Minibinder mutants against cell wall mannoprotein 1

The target was cell wall mannoprotein 1 from Pleosporales.

Target sequence: MLFSRFVILPSIALAASLPRDILPTGQTVRQDVINIHNAVLALDATINSYQGVPLPTSLVEGTPVLLGVAEIHRVNRAGFRHALAASPFTVEDSRDVIDAVVDTVNVSIPKSTQDLKAKVDAFKQGGLVPVVIASLTLLLSDHDTFSAATLLKIDQGVGPEKTKEGEDAVANIHNAIADTIKFYAANIV

Starting binder: DEDEDEDEDEEEELEEEDEEFDEEFEEFARKFKKVVKEIKKLEKALKKSGSSSSSSKRLFGAAVRAQKRLQLRWLRKLKEINERRQRRAR

The two are predicted to dock like this:
Amino acid sequence: MLFSRFVILPSIALAASLPRDILPTGQTVRQDVINIHNAVLALDATINSYQGVPLPTSLVEGTPVLLGVAEIHRVNRAGFRHALAASPFTVEDSRDVIDAVVDTVNVSIPKSTQDLKAKVDAFKQGGLVPVVIASLTLLLSDHDTFSAATLLKIDQGVGPEKTKEGEDAVANIHNAIADTIKFYAANIV
Amino acid sequence: DEDEDEDEDEEEELEEEDEEFDEEFEEFARKFKKVVKEIKKLEKALKKSGSSSSSSKRLFGAAVRAQKRLQLRWLRKLKEINERRQRRAR
């Protein structure tokens, strides 16, 4: 049992970042997934509005892009800390977390990365391609660490079909982000 | 155990990174928003006066350059974080 394993002194630093009376559960992490999803939806709206018109409008449009990336990062890191600190989830919470991933971020993230690809010429014109690449690189690492910590807490009693559903969603999100980094890297010039 | 020592260092580095990001982001967000307000204000002033106000054109150009500098500083910060994370992953 992960919670019953001897947790070395570094886990004190993790616990210090959380309220001392309340430990995260699978429902905490489920809400973190929803918070990430909502931040992704907000950034996607900003991406779809980005025109890349001549200066200075392209500079004005770029600010909410930067803020949106930072908000996704912030809520992702909160979820990551919660997943690290949580006891193994119950079977019911495990199912609810997987369902939230499948129904929210596995829809919104692939859509937002497709919308971002569709806007590559606008972001080139606005001079933001290197910023997009660096932002996606950060968020890919955020996704990979959060999803790994979350999967370690999933109760296998959900069954092999639900487990595969969660793993496939994690892989799909990873690939959506990674492919978009590659796409934008081909446009850095 | 040596593996436990490596895990301990990684967790400490990630926590320090999050704190660093939060501090840096709050400063950049404030500055980004301030410069955007100034650009919009100066753009309106230029439209009302036309192109005849040379001091307004200079201030507008300075604000645009300031925003570009802020974006470059933010990009460097993101690259530093990404490089640090890449080193840890090895």
């Amino acid at each position: 049992m992960l919670f019953s394993r001897f947790v070395i002194l570094p886990s004190i630093a993790l616990a210090a970042s959380l309220p001392r009376d309340i430990l995260p559960t699978g429902q905490t992490v489920r809400q973190d997934v929803i918070n990430i999803h909502n931040a992704v939806l907000a950034l996607d709206a900003t991406i779809n509005s980005y025109q890349g018109v001549p200066l200075p409008t392209s500079l004005v449009e770029g600010t909410p892009v930067l803020l949106g990336v930072a908000e996704i990062h912030r809520v992702n890191r909160a979820g990551f800390r919660h997943a690290l600190a949580a006891s193994p989830f119950t079977v019911e919470d495990s199912r609810d977390v997987i369902d939230a991933v499948v129904d929210t971020v596995n829809v919104s993230i692939p859509k937002s990365t497709q919308d971002l690809k569709a806007k590559v010429d606008a972001f080139k014109q606005g001079g933001l391609v290197p910023v997009v690449i660096a932002s996606l690189t950060l968020l890919l690492s955020d996704h990979d660490t959060f999803s790994a910590a979350t999967l370690l807490k999933i109760d296998q009693g959900v069954g092999p079909e639900k487990t595969k559903e969660g793993e496939d969603a994690v892989a799909n999100i990873h690939n959506a982000i990674a492919d978009t980094i590659k796409f934008y890297a081909a446009n850095i010039v | 155990d040596e593996d436990e020592d490596e895990d301990e260092d990684e967790e400490e580095e990630l926590e320090e990174e999050d704190e660093e990001f939060d501090e840096e982001f709050e400063e950049f967000a404030r500055k980004f928003k301030k410069v955007v307000k100034e650009i919009k204000k100066l753009e309106k002033a230029l439209k009302k006066s036309g192109s005849s106000s040379s001091s307004s054109k200079r201030l507008f150009g300075a604000a645009v350059r300031a925003q570009k500098r802020l974006q470059l500083r933010w990009l460097r910060k993101l690259k530093e974080i990404n490089e640090r994370r890449q080193r840890r992953a090895r």

Structures and binding effects alike were evaluated in silico, not measured.

With Q67Y/R85T in place, the binder was predicted to hold the target more tightly. On the binder's second helix, Tyr67 kept glutamine's contacts with target Leu59 and Thr63 and added hydrogen bonds to their backbone. Thr85 gave up arginine's salt bridge to target Asp142 but also removed a positive charge near target Arg77. The pose shifted, and either mutation may have helped. This mutant became the reference.

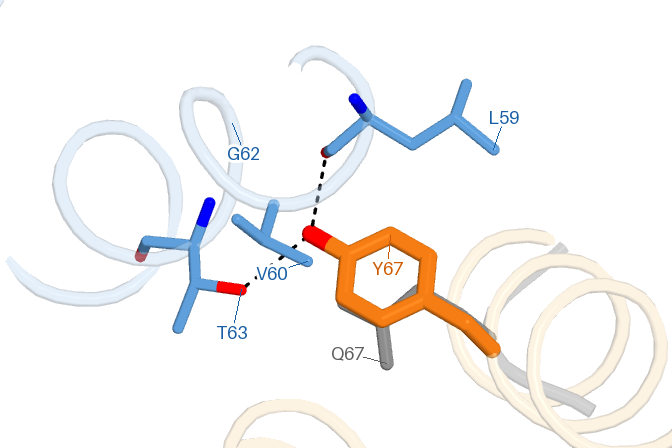
Q67Y beside target Leu59, Val60, Gly62 and Thr63, with the old side chain gray, the new one orange and target residues blue. Each close-up shows one of several predicted models, with close polar atoms joined by dashes; a bond that most other predictions lack is treated as absent in the text.

The I39V/Y67K/K68M/L75Y mutant, set against the reference, was a far weaker binder in the prediction. No reliable pose emerged, so its contacts were unknown. It had replaced binder Tyr67, with its hydrogen bonds, and Leu75, which had rested on target Pro130 and Val131. Either loss could have mattered, and the reference stood.

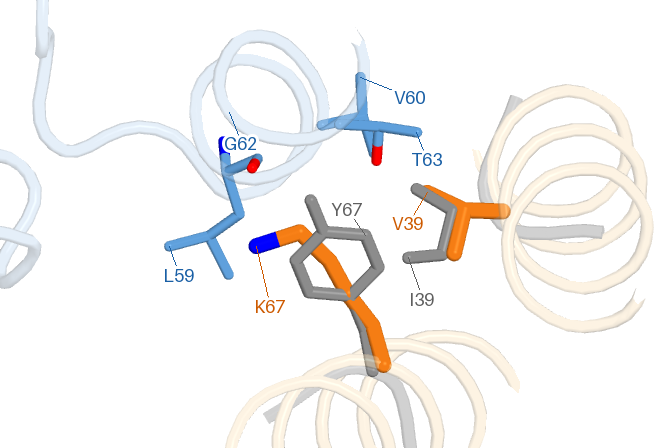
Y67K and I39V laid onto the earlier pose, near target Leu59, Val60, Gly62 and Thr63.

The D18Q/K33V/V64I/N82Q mutant lost much of its predicted affinity. Asp18, on the binder's first helix, had formed salt bridges with target Arg77 and Arg81. In a shifted pose, neutral Gln18 hydrogen-bonded to target Arg77 and Thr145 instead, possibly a poor exchange on so positive a patch. Binder Gln82 also lost asparagine's hydrogen bonds to the backbone of target Ala134 and Leu138.

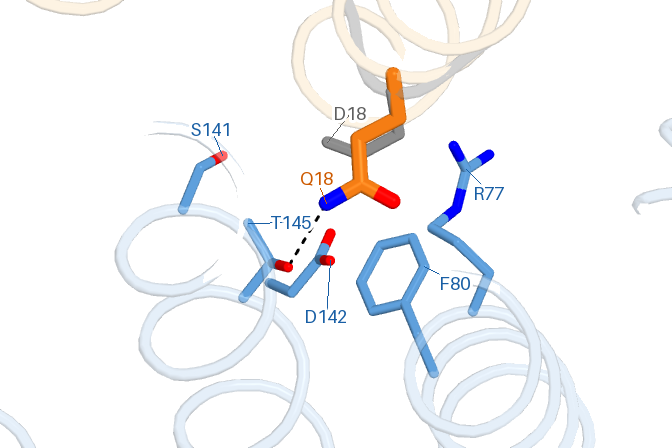
D18Q with target Arg77, Phe80, Ser141, Asp142 and Thr145, the old binder laid onto the new pose.

Following V64E/Q71R, the modelled complex was much less stable, and the binder could not be placed with confidence. Binder Val64 had grazed target Pro56 and Leu59, while Gln71 had lightly touched target Leu59, Leu66 and Leu128. Both mutations put charge beside nonpolar surface, which may have cost hydration with no partner to compensate.

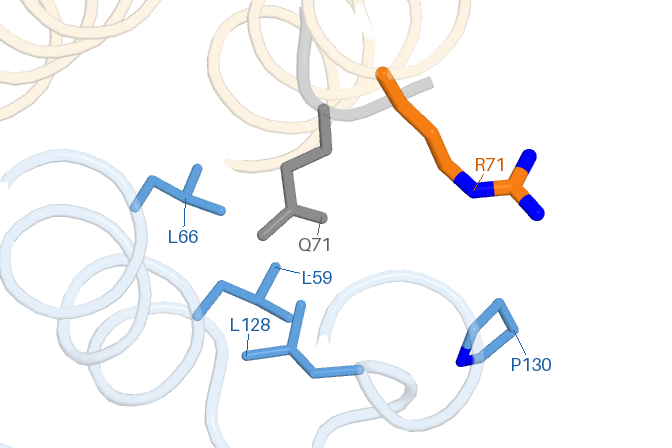
Q71R laid onto the earlier pose, among target Leu59, Leu66, Leu128 and Pro130.

The F25M/W74Y mutant was predicted to be about as good a binder as the reference. Binder Met25 kept phenylalanine's contact with target Ala70 but lost Leu67 and Arg74. Binder Tyr74 stayed against target Leu66 and hydrogen-bonded to its backbone, while leaving Ala70. New packing by binder Ala29 and Phe32 may have offset the losses. Neither mutation was kept.

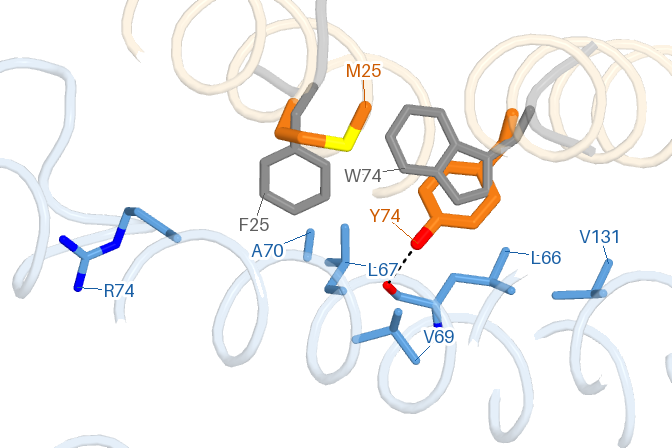
W74Y and F25M with target Leu66, Leu67, Val69, Ala70, Arg74 and Val131.

The E15R/K40R/L75V/L78M mutant was expected to associate with the target about as readily as the reference. Binder Met78 extended leucine's contact with target Ala134 to Ser135 and Leu138. However, the shorter Val75 largely withdrew from target Pro130 and Val131, and Arg15 brought a like charge near target Arg20 and Arg81. These effects possibly cancelled, and the reference was unchanged.

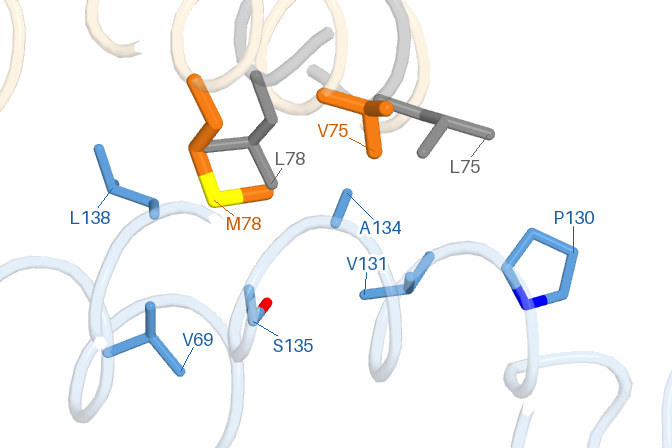
L78M and L75V with target Val69, Pro130, Val131, Ala134, Ser135 and Leu138.

Once G61R/V64E/R69K was introduced, predicted binding was far looser. Binder positions 61 and 69 made no lasting target contact before or after. Glu64 lay against target Leu55, the pose shifted, and binder Tyr67 lost its hydrogen bond to the backbone of target Leu59. This second poor result with V64E suggested that a carboxylate did not suit the nonpolar patch, though it was never tested alone.

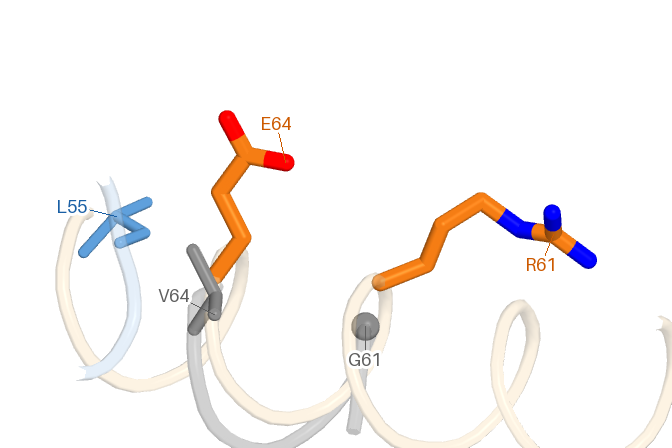
V64E and G61R with target Leu55, the old binder laid onto the new pose.

Compared with the reference, E43T/N82Q was modelled as a much weaker binder. Binder Thr43 packed against target Pro56, where glutamate had only brushed Thr57. Gln82, one methylene longer than asparagine, still lay on target Thr137 and Leu138 but no longer bonded to the backbone of Ala134 and Leu138. N82Q had now appeared in two poor mutants, although those lost bonds were not established as the cause.

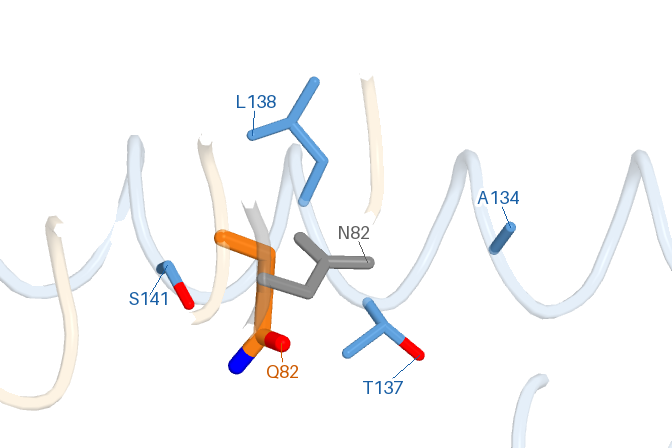
N82Q beside target Ala134, Thr137, Leu138 and Ser141.

The E26D/F32G/Y67I mutant suffered a large loss of predicted affinity and gave no dependable pose. Glycine removed the binder ring that had covered target Leu66, and it also tends to destabilize helices. Isoleucine could not reproduce the side-chain hydrogen bonding of binder Tyr67, and the shorter Asp26 may have missed glutamate's salt bridge to target Arg74. These effects could not be separated.

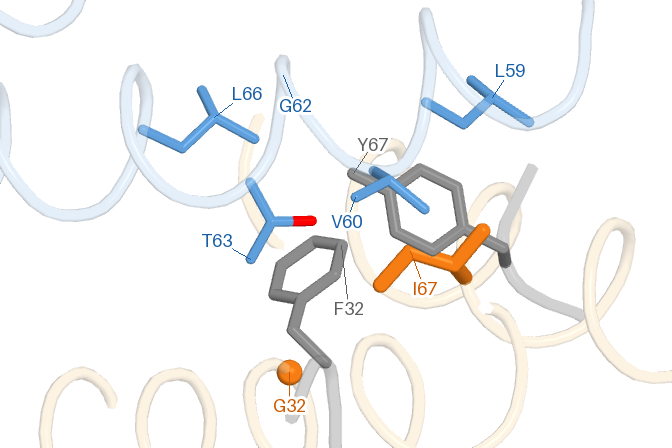
Y67I and F32G with target Leu59, Val60, Gly62, Thr63 and Leu66.

After E11I/L75M/N82E, the complex was predicted to be more stable. Binder Ile11 packed against target Leu84 and Ala85, a nonpolar spot that glutamate had left unused, and Met75 kept leucine's contacts with target Pro130 and Val131. Binder Glu82 lay on target Thr137 and Leu138 without asparagine's backbone hydrogen bonds. Those bonds were therefore dispensable here, and the contacts did not explain why the Gln82 mutants had fared so differently. This mutant became the reference.

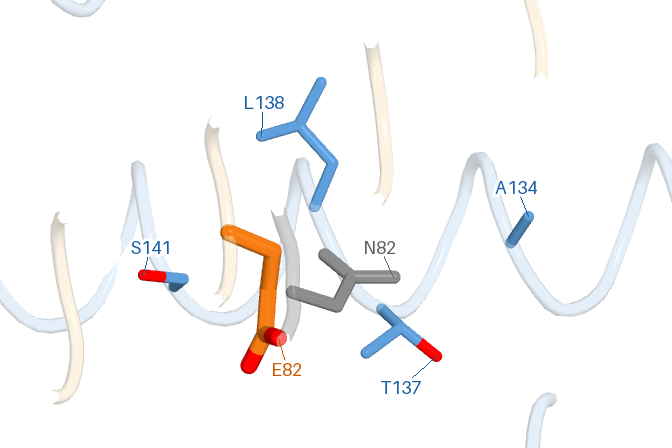
N82E beside target Ala134, Thr137, Leu138 and Ser141.

In the prediction, E10I/L14I/E26G bound about as well as the reference. Binder Ile14 lay against target Phe80 and Arg81 just as leucine had, while Ile10 and Gly26 made no persistent contact. A conservative swap and changes at largely unengaged positions were apparently tolerated, but none was carried forward.

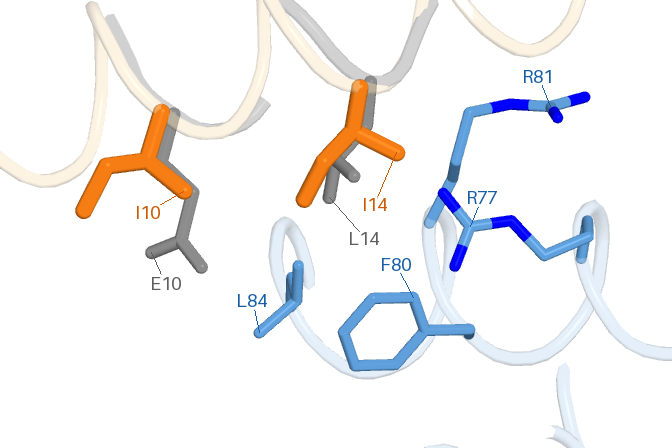
L14I and E10I near target Arg77, Phe80, Arg81 and Leu84.

The D18S/E19G/F32Y/L78R mutant was expected to associate far less readily than the reference, and it took a different pose. Binder Ser18 hydrogen-bonded to target Arg77 but lost aspartate's salt bridges. The added hydroxyl of Tyr32 accompanied a new bond to the backbone of target Leu59, and Arg78 reached target Thr137 where leucine had covered Leu138. The new hydrogen bonds apparently did not repay the lost charge pairing and nonpolar contact.

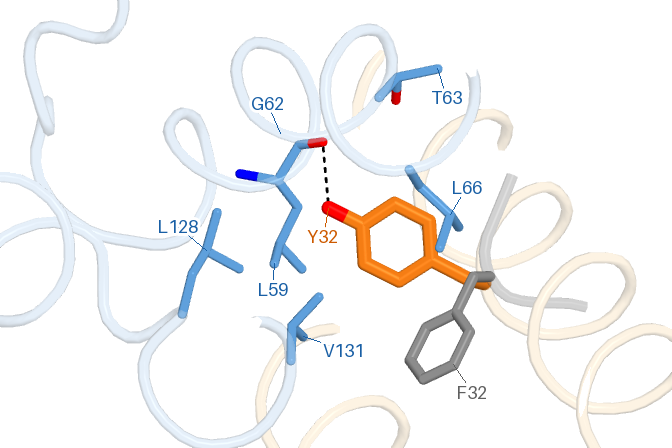
F32Y with target Leu59, Gly62, Thr63, Leu66, Leu128 and Val131, the old binder laid onto the new pose.

With I11L/E17D/E82N, the binder was predicted to hold the target more loosely. Binder Leu11 touched target Arg81 instead of Leu84 and Ala85, and the shorter Asp17 lost glutamate's salt bridge to target Arg77. Binder Asn82 regained its backbone hydrogen bonds without rescuing the mutant. The result was consistent with a benefit from Ile11 or Glu82, but isolated neither.

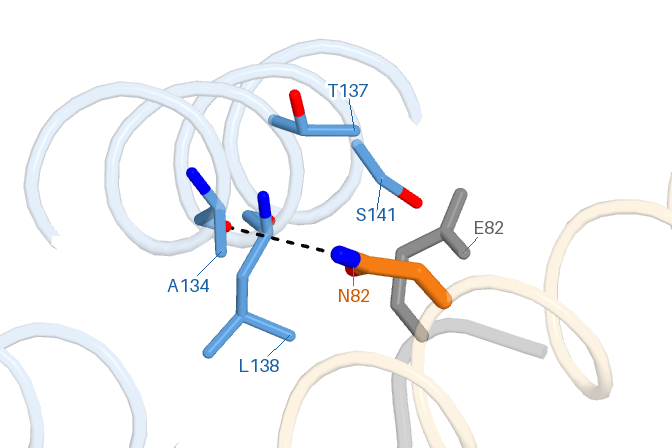
E82N beside target Ala134, Thr137, Leu138 and Ser141.

Set against the reference, F25M/A45L/Y67H was a weaker binder in the model. In a shifted pose, binder His67 still touched target Leu59 but lost tyrosine's hydrogen bonds and its contact with Val60. Binder Met25 again let go of target Leu67, and Leu45 stayed off the interface. Because F25M had been tolerated in an earlier mutant, the shorter ring at 67 was the likelier cause.

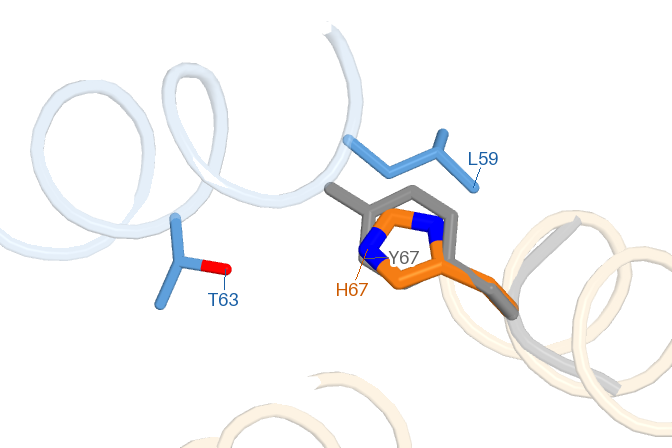
Y67H with target Leu59 and Thr63, the old binder laid onto the new pose.

The D1G/E15A/F21H/W74F mutant gained predicted affinity. Binder Phe74 covered target Leu66 and Ala70 as the bulkier tryptophan had, and nearby Leu78 picked up target Ala134 and Ser135, perhaps through a closer fit. Yet His21 lost phenylalanine's packing on target Ala70 and His73, Ala15 only skimmed target Arg81, and Gly1 made no contact. The contacts did not fully explain the gain. The mutations were kept.

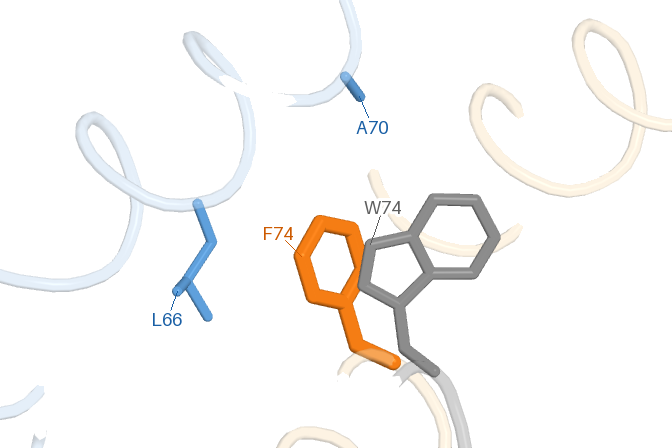
W74F against target Leu66 and Ala70.

That mutant was the best overall, with a confidently modelled interface and far better predicted binding than the starting binder. It carried D1G/E11I/E15A/F21H/Q67Y/W74F/L75M/N82E/R85T.

Final binder: GEDEDEDEDEIEELAEEDEEHDEEFEEFARKFKKVVKEIKKLEKALKKSGSSSSSSKRLFGAAVRAYKRLQLRFMRKLKEIEERTQRRAR

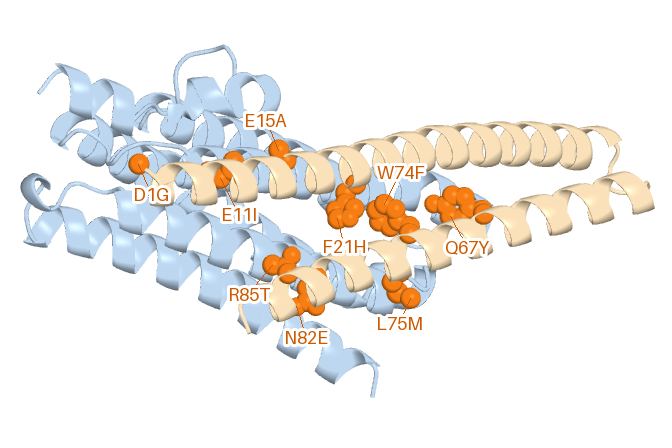
The whole final complex, with the target pale blue, the binder pale orange and side chains that differ from the start as orange spheres.

The predictions favored broad nonpolar coverage from both binder helices, though mutations always came in groups and single preferences remained inferences. Binder Phe25, Phe32 and Phe74 covered the target helix from Thr63 to His73. Binder Met75 and Leu78 covered the stretch from target Pro130 to Leu138, and Ile11 reached target Leu84 and Ala85. Methionine at binder positions 25 and 78 and tyrosine at 74 appeared in mutants that held their ground.

The favored polar contacts were a tyrosine at binder position 67, hydrogen-bonded to target Thr63 and the Leu59 backbone, and an aspartate at 18, paired with target Arg77 and Arg81. At binder position 82, glutamate or asparagine appeared in improved mutants, whereas glutamine appeared only in poor ones. The predictions argued against replacing binder Tyr67, neutralizing Asp18, putting glycine or tyrosine at 32, or placing charge at 64, 71 or 78, where the target offered mostly nonpolar surface.